# Design review: a minibinder against an Actinoplanes NlpC/P60 protein

An arginine on a loop was the most distinctive residue of this site, offering a positive charge and a long side chain beside a strand rich in valine and tyrosine. The target was an NlpC/P60 domain-containing protein from Actinoplanes, possibly a single domain of it, and the binder was a helical miniprotein of 73 residues. All structures and outcomes described here were computed, and none was measured.

Target sequence: MIAYARSQVGKRYVRGGEGPYGFDCSGLTKRAYARAGLRLPHSSGAQARRARTVSRSKARPGDLVVGSGHVGIYMGNGMMIDAGNHRTGVVYRKLYRGLSVSRLG

Starting binder: MTDEERYRVIAREFVRLLAKREGASIEEKMAYDLRMFALIDELGVDVEEVDKHPAMDAAFREALEEARRARRQ

The two are predicted to dock like this:
């Protein structure tokens, strides 16, 4: 999951994209979790509803980053990989305000 | 310097880094991302608010257009 997310840095943002050439936010998380044998819907809202918020002190790489209409992959140390928007594509960046870390299961 | 001039300077540097990032290794791309988002932090707003700020959005659109024109040469 983590190695897969890193390997996608630089890919394009594509609405409805699930890879390999481009992703939207939930398409990236869906593909990354599929690499770990976990099935997610292609919907940020549906993914968020399946997860439970965890405190930053308990957050671990591989956890889901969740915001309003947005998801990403937590990389540890306050960092994430996400398919942000058409301007950014898939990037490695700090969690910004309004994002939380959540765990599936 | 006016806020609009500052936004243009930041946007131009961001776009310059984005261009260098395109052909870089994964590790280099991640390093470019750290530098690029440090520039966004200088704007003093949350990253998702940049597109909603007319002067900031204009600065980024202009910087991208300038870079695109330079490539057509």
């Amino acid at each position: 999951m983590i190695a897969y997310a890193r390997s996608q840095v630089g890919k394009r943002y594509v609405r409805g994209g699930e890879g390999p050439y481009g992703f939207d936010c939930s398409g990236l998380t869906k593909r990354a979790y599929a690499r770990a044998g976990l099935r997610l819907p292609h919907s940020s809202g549906a993914q968020a509803r399946r997860a439970r918020t965890v405190s930053r002190s308990k957050a671990r790489p591989g956890d889901l980053v969740v915001g309003s209409g947005h998801v990403g992959i937590y990389m540890g140390n306050g960092m994430m990989i996400d398919a942000g928007n058409h301007r950014t594509g898939v990037v490695y960046r700090k969690l910004y305000r309004g994002l939380s870390v959540s765990r599936l299961g | 310097m006016t806020d609009e001039e500052r936004y243009r300077v930041i946007a131009r540097e961001f776009v310059r880094l984005l261009a260098k990032r395109e052909g870089a290794s994964i590790e280099e791309k991640m390093a470019y991302d750290l530098r690029m988002f440090a520039l966004i932090d200088e704007l003093g707003v949350d990253v998702e608010e940049v597109d909603k700020h007319p002067a900031m959005d204009a600065a980024f659109r202009e910087a991208l257009e300038e870079a695109r024109r330079a490539r057509r040469q």

Binder helix 2 supplied much of the starting interface. Its Ile26, Lys29 and Met30 lay against the target between Arg6 and Gly10, while its Asp33, Leu34 and Phe37 covered the target strand from Val91 to Arg93. Binder Asp46 and Val47 met target Arg97 and Tyr96, respectively, and binder Asp51 and Asp57 formed salt bridges with the loop arginine, target Arg87. Each step applied edits to the current lead, meaning the best binder up to that point.

## The Arg87 loop and the Tyr92 strand

In step 1, the variant carrying Arg21→Tyr, Ile26→Trp and Asp51→Tyr was predicted to bind far worse than the starting design. Binder Arg21 had hydrogen-bonded to the backbone of target Val90, Ile26 had rested on target Ser7, and Asp51 had paired with target Arg87. The variant could not be placed reliably. Bulky aromatics plausibly disrupted the polar contacts, but no single edit could be blamed.

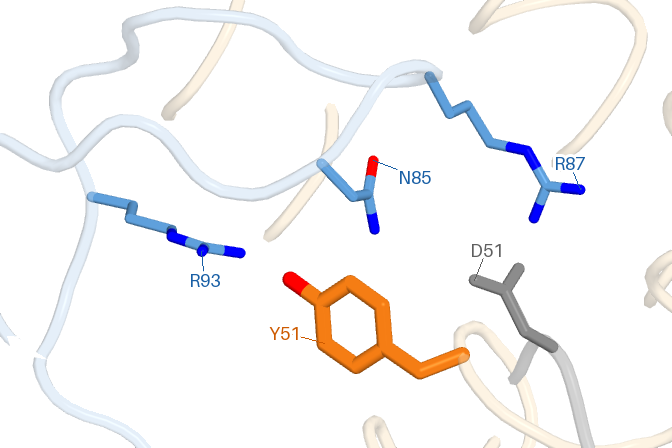
Asp51→Tyr laid onto the earlier pose, with the old side chain gray, the new one orange, and target Asn85, Arg87 and Arg93 blue. Dashes in these pictures mark polar contacts in a single prediction; the text counts only contacts that most of the models share.

Introduced in step 2, Asp33→Asn, Leu34→Ala and Phe37→Tyr were a large setback for predicted binding. Binder Asp33 had lain against target Val91 and Tyr92, hydrogen-bonding to the latter's backbone. Leu34 had also touched target Tyr92, and Phe37 had covered target Val91 and Arg93. No dependable arrangement emerged, perhaps because a neutral amide and a small alanine held the strand less well.

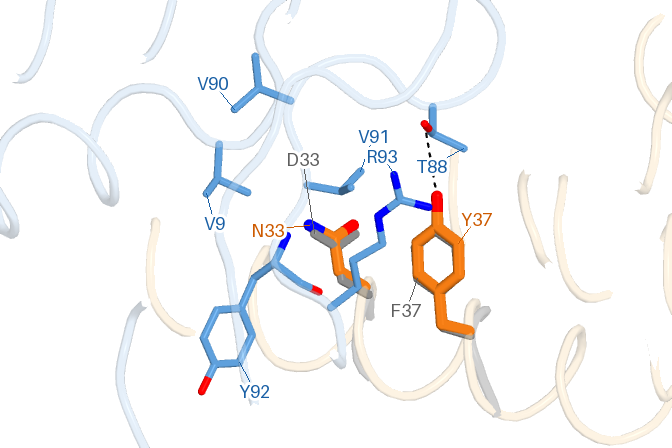
Phe37→Tyr and Asp33→Asn beside target Val91, Tyr92 and Arg93.

In the Lys52→Ala variant of step 3, the binder's modelled hold on the target was essentially unchanged. Neither side chain at this helix 3 position kept contact with the target. Binder Glu48 settled against target Tyr96 and binder Phe60 against target Arg87, without evident benefit, and the edit was not kept.

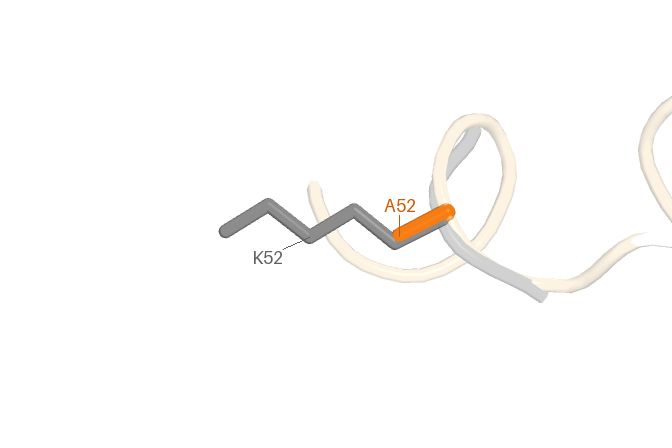
Lys52→Ala, with no target residue close enough to draw.

Judged against the current lead, step 4's Asp33→Val, Asp46→Tyr and Val50→Glu conferred greatly diminished predicted binding. The variant's position was uncertain, but valine could not reproduce the side-chain hydrogen bond to target Tyr92, nor tyrosine the salt bridge from the binder's loop to target Arg97. Binder Val50, in helix 3, had made no lasting contact.

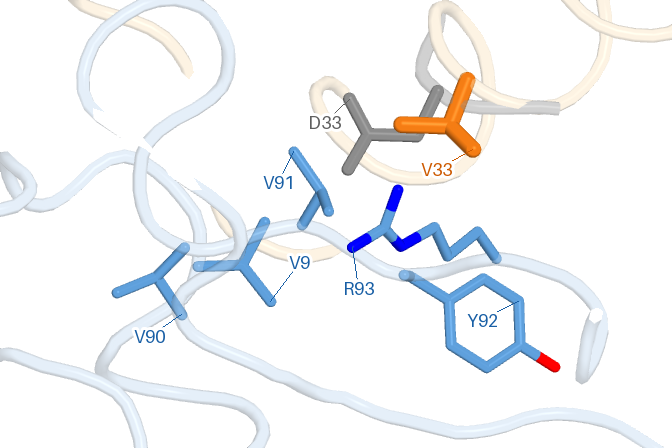
Asp33→Val laid onto the earlier pose, near target Val9 and Val90 to Arg93.

After Val9→Ala in step 5, computed binding moved neither appreciably up nor down. This position in binder helix 1 had no regular partner on the target as either residue. Binder Glu48 again gained contact with target Tyr96, and the starting design remained the current lead.

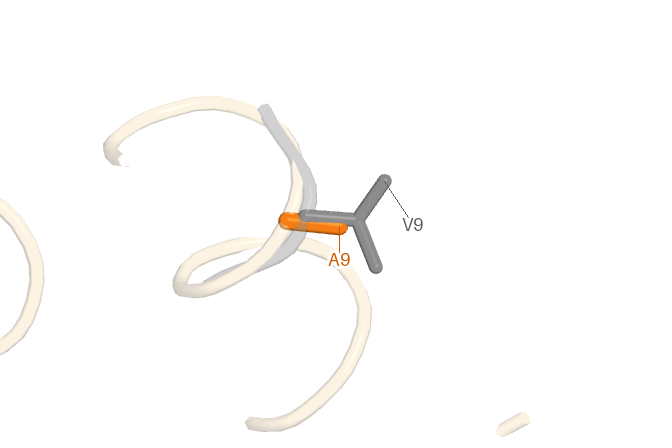
Binder Val9→Ala, with no target residue within drawing distance.

## The flank around Arg93 and Tyr96

In step 6, the variant with Phe37→Asn, Val47→Ile and Asp51→Pro was predicted to bind far worse. The edits removed the ring covering target Val91 and Arg93, enlarged the side chain on target Tyr96, and took away an acid paired with target Arg87. Proline may also have distorted helix 3, though the modelled complex was too uncertain to tell.

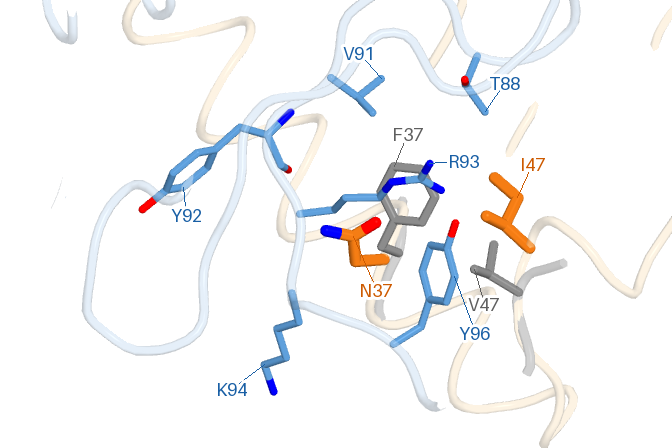
Phe37→Asn and Val47→Ile laid onto the earlier pose, near target Val91, Arg93 and Tyr96.

Introduced in step 7, Asp33→Leu, Val47→Trp and Asp51→Tyr were a severe setback for modelled binding. The acids serving the target's Tyr92 backbone and Arg87 were gone, and a large indole replaced the valine on target Tyr96. Lost polar contacts and crowding were both plausible causes, but no trustworthy placement was available to separate them. The starting design stayed in place.

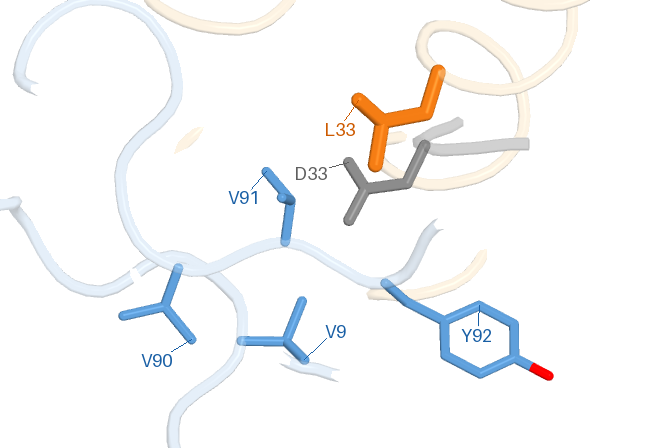
Asp33→Leu laid onto the earlier pose, near target Val9, Val90, Val91 and Tyr92.

With Phe14→Met, Glu27→Asp and Glu48→Arg in step 8, the binder's predicted hold was far stronger. Positions 14 and 27 had lacked stable contacts. Now Met14, in binder helix 1, lay against target Arg87, and Asp27, in helix 2, formed a salt bridge with target Arg6. Binder Arg48 rested on target Tyr96, which the glutamate had only grazed, despite the nearby positive charge of target Arg97.

Binder Leu18 and Met36 also gained contact with target Thr88, and binder Arg21 bonded to its backbone. In exchange, binder Lys29 left target Gly10, Met30 left target Val9, and Asp51 lost its salt bridge to target Arg87. Fuller coverage of that loop may have explained the gain, although the edits shared the credit. All three were carried into the new current lead.

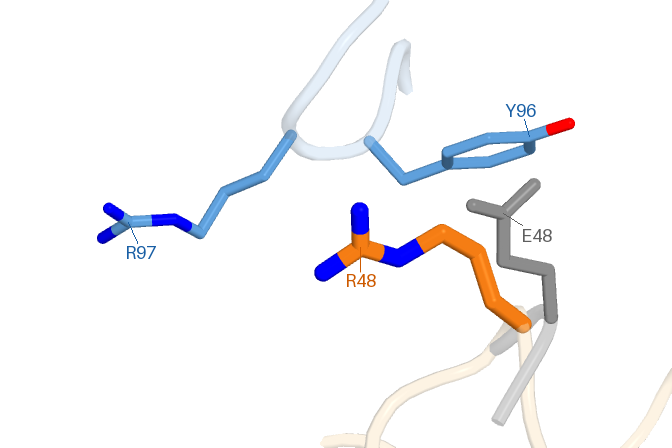
Glu48→Arg beside target Tyr96 and Arg97.

## Binder helix 3 and the margins of the interface

Against this current lead, step 9's Asp3→Arg, Glu4→Arg and Val50→Ala conferred much weaker predicted binding. The helix 1 acids had no persistent target contact, while binder Val50 had hydrogen-bonded through its backbone to target Arg87. The variant found no convincing position. Alanine retains that backbone, so charge reversal against an arginine-rich site was a possible cause.

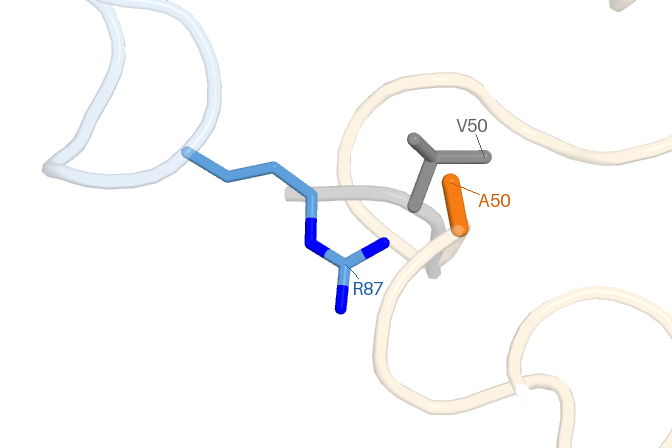
Val50→Ala beside target Arg87.

After Asp41→Thr, Arg48→Pro and Phe60→Asp in step 10, computed binding moved sharply downward. Binder Asp41 had only brushed target Lys94, but Arg48 had leaned on target Tyr96 and Phe60, in helix 4, on target Arg87. The new contacts could not be read with confidence. A proline within helix 3 and the loss of an aromatic face were both reasonable suspects.

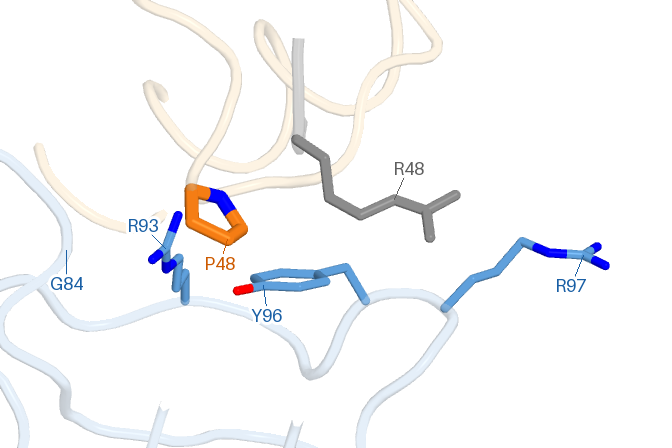
Arg48→Pro laid onto the earlier pose, near target Gly84, Arg93, Tyr96 and Arg97.

Step 11 repeated Val9→Ala, and this variant was predicted to bind worse than the current lead. The position still had no firm target contact. Elsewhere, binder Met14 and the Val50 backbone lost target Arg87, and binder Asp51 lost a salt bridge it had acquired with target Arg93. New contacts from binder Arg21 to target Gly10 and from Asp51 to target Asn85 apparently did not compensate. The valine, which was retained, may have supported a helix arrangement that mattered more here than in the starting design.

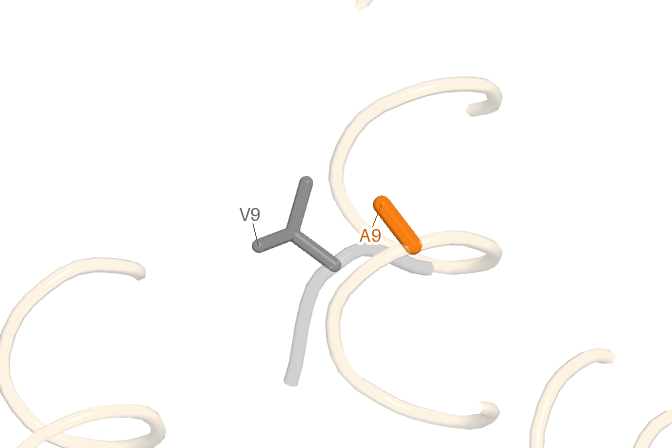
Binder Val9→Ala, with no target residue near enough to show.

Introduced in step 12, Phe37→Tyr, Val50→Ala and His53→Asp were an improvement for predicted binding. Binder Tyr37 gave up target Val91 but stayed against target Arg93 and added a hydrogen bond to it. Ala50 preserved the backbone bond to target Arg87, which Asp53, in a binder loop, just reached where histidine had made no regular contact.

Binder Met30 regained target Val9, and binder Asp46 and Arg48 touched target Arg97. Binder Leu18 lost target Thr88, and Arg21 lost its bonds to the target backbone. All three edits joined the current lead. Tyr37 and Ala50 had each appeared in a much poorer combination, a reminder that a group's outcome need not apply to each member.

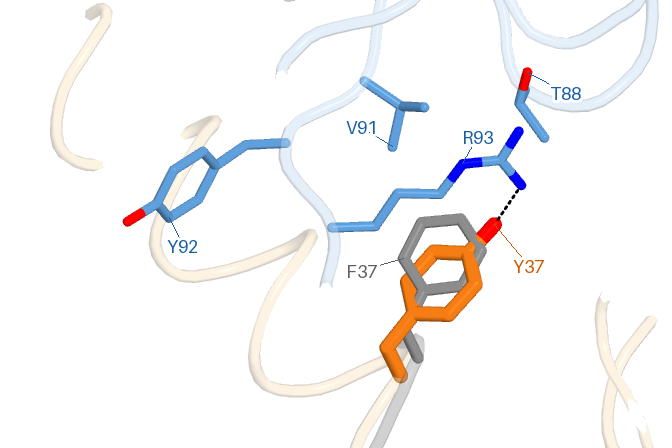
Phe37→Tyr among target Thr88, Val91, Tyr92 and Arg93.

With Lys52→Ala repeated in step 13, the binder's modelled hold was stronger. Neither residue engaged the target, though binder Arg21 recovered its bond to the backbone of target Val90. Local contacts did not explain the gain. Removing a positive charge or favoring the helix may have counted for more beside the newly edited neighbours than it had in step 3. The edit was carried forward.

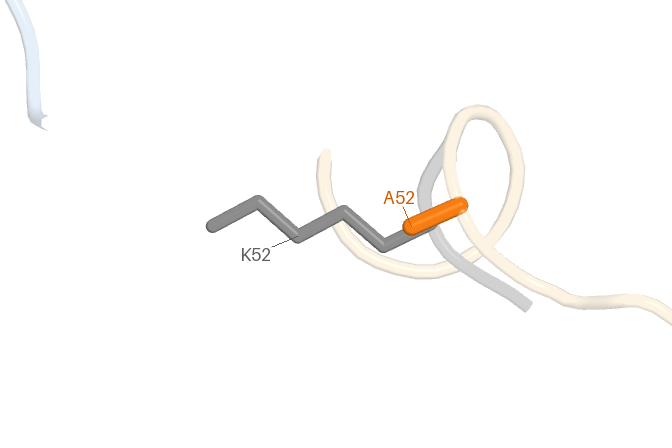
Lys52→Ala, with no target residue in drawing range.

## Binder helix 2 along the strand

Judged against the current lead, step 14's Lys29→Leu, Asp33→Thr and Phe60→Lys conferred far poorer predicted binding. Binder Lys29 had touched target Val9, Asp33 had bonded to the target strand, and Phe60 had lain against target Arg87. No reliable complex resulted. Threonine may have been too short for the bond, and lysine may have repelled the arginine.

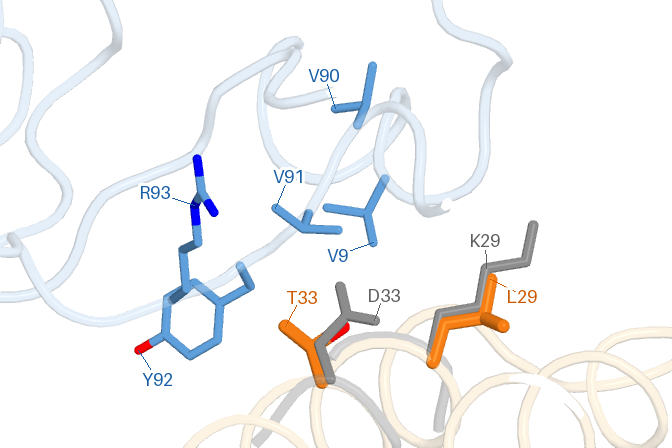
Asp33→Thr and Lys29→Leu laid onto the earlier pose, near target Val9, Val91 and Tyr92.

In step 15, the variant with Met14→Tyr, Asp33→Asn and Ala50→Val was expected to bind far worse. Binder Met14 had spanned target Arg87 and Thr88, and the variant's own contacts were unresolved. Both valine and alanine at position 50 had supported the backbone bond to target Arg87, so suspicion fell more on the rigid ring at 14 or the lost charge beside the target's Tyr92 backbone.

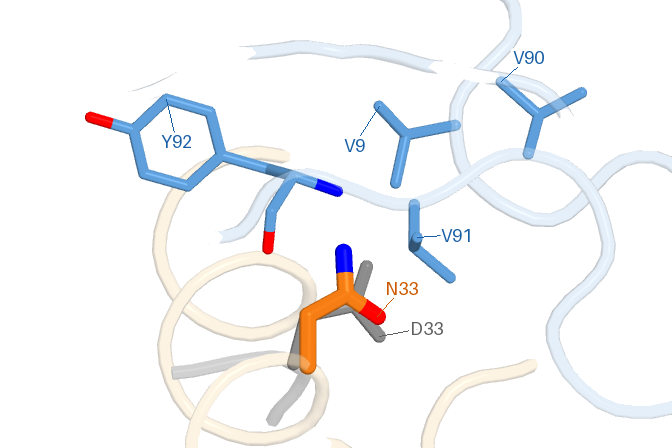
Asp33→Asn beside target Val9, Val90, Val91 and Tyr92.

## Side chains facing Tyr96 and the Arg87 loop

Introduced alone in step 16, Val47→Tyr was a large setback for computed binding. Valine had touched only target Tyr96, whereas tyrosine reached target Arg93 and Lys94 as well. Binder Tyr37, however, lost its hydrogen bond to target Arg93, suggesting that the larger ring disturbed a neighbouring interaction worth more than the added surface.

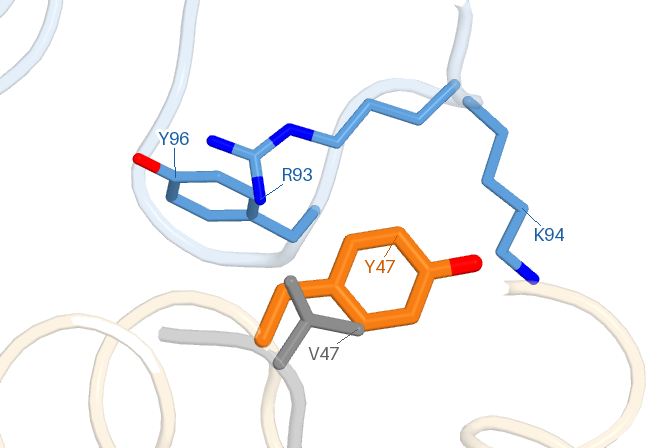
Val47→Tyr beside target Arg93, Lys94 and Tyr96.

In the Asp51→Ile variant of step 17, the predicted hold was far weaker. The aspartate had made a hydrogen bond to target Asn85, a backbone hydrogen bond to target Arg87 and a salt bridge with target Arg93. Isoleucine merely rested on target Tyr96, and binder Ala50 and Met56 also lost target Arg87. The carboxylate appeared to tie helix 3 to both loop and strand, which a hydrocarbon could not do.

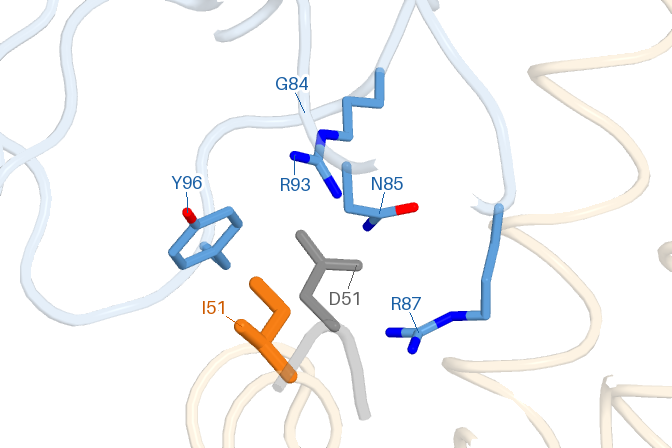
Asp51→Ile among target Asn85, Arg87, Arg93 and Tyr96.

Against the current lead, step 18's Met14→Phe conferred greatly diminished modelled binding. Phenylalanine kept target Thr88 but lost target Arg87. Binder Tyr37 switched its hydrogen bond from target Arg93 to Thr88, Asp41 lost a salt bridge with target Lys94, and Ala50 lost its bond to target Arg87, while Lys29 regained target Gly10. Flexible methionine seemed to fit the loop better than a ring, and this isolated reversal supported its part in step 8.

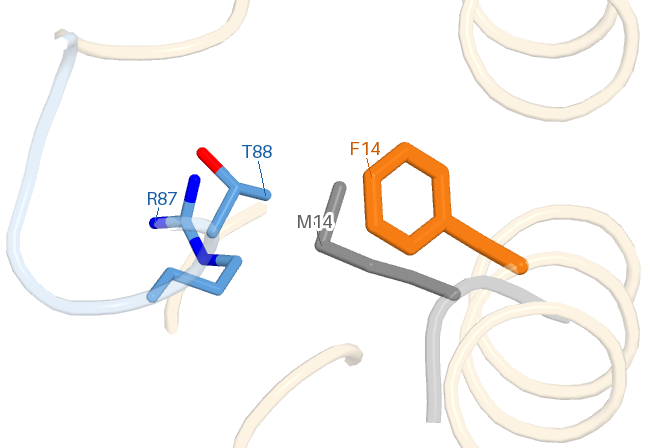
Met14→Phe beside target Arg87 and Thr88.

## The whole interface

The best design came from step 13 and carried Phe14→Met, Glu27→Asp, Phe37→Tyr, Glu48→Arg, Val50→Ala, Lys52→Ala and His53→Asp. It was predicted to bind far better than the start, with a confidently modelled interface.

Final binder: MTDEERYRVIAREMVRLLAKREGASIDEKMAYDLRMYALIDELGVDVREADADPAMDAAFREALEEARRARRQ

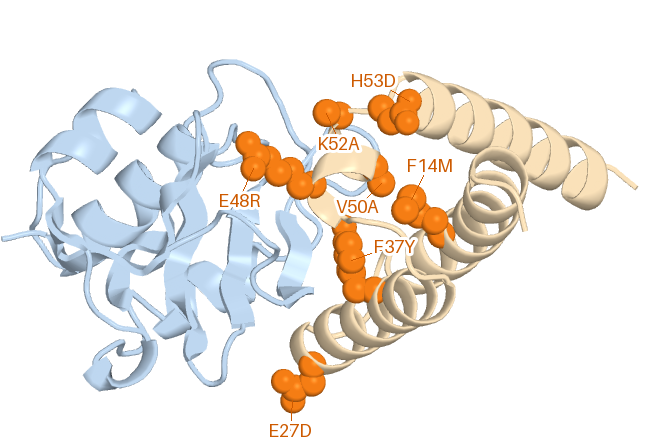
The final complex, with the target pale blue, the binder pale orange, and side chains that differ from the start as orange spheres.

The predictions favored a binder that surrounded target Arg87 with an acid at 57, packing side chains at 14, 56 and 60, and backbone hydrogen bonds from 50 and 51. Single edits gave the clearest preferences: methionine over phenylalanine at 14, compact valine over tyrosine at 47, and aspartate over isoleucine at 51. Away from the interface, binder Val9 and Ala52 were preferred only in later backgrounds.

Along the target strand, the favored design used binder Arg21 and Asp33 to bond to the backbone, hydrophobic Met30 and Leu34 to cover target Tyr92, Tyr37 to engage target Arg93, and Asp41 to pair with target Lys94. Every variant lacking binder Asp33 fared far worse, although each carried other edits too. The predictions disfavored added aromatic bulk at 14 or 47 and loss of the acid at 51. On the weaker evidence of combined edits, they also argued against prolines in helix 3 and new positive charges at binder positions 3, 4 and 60.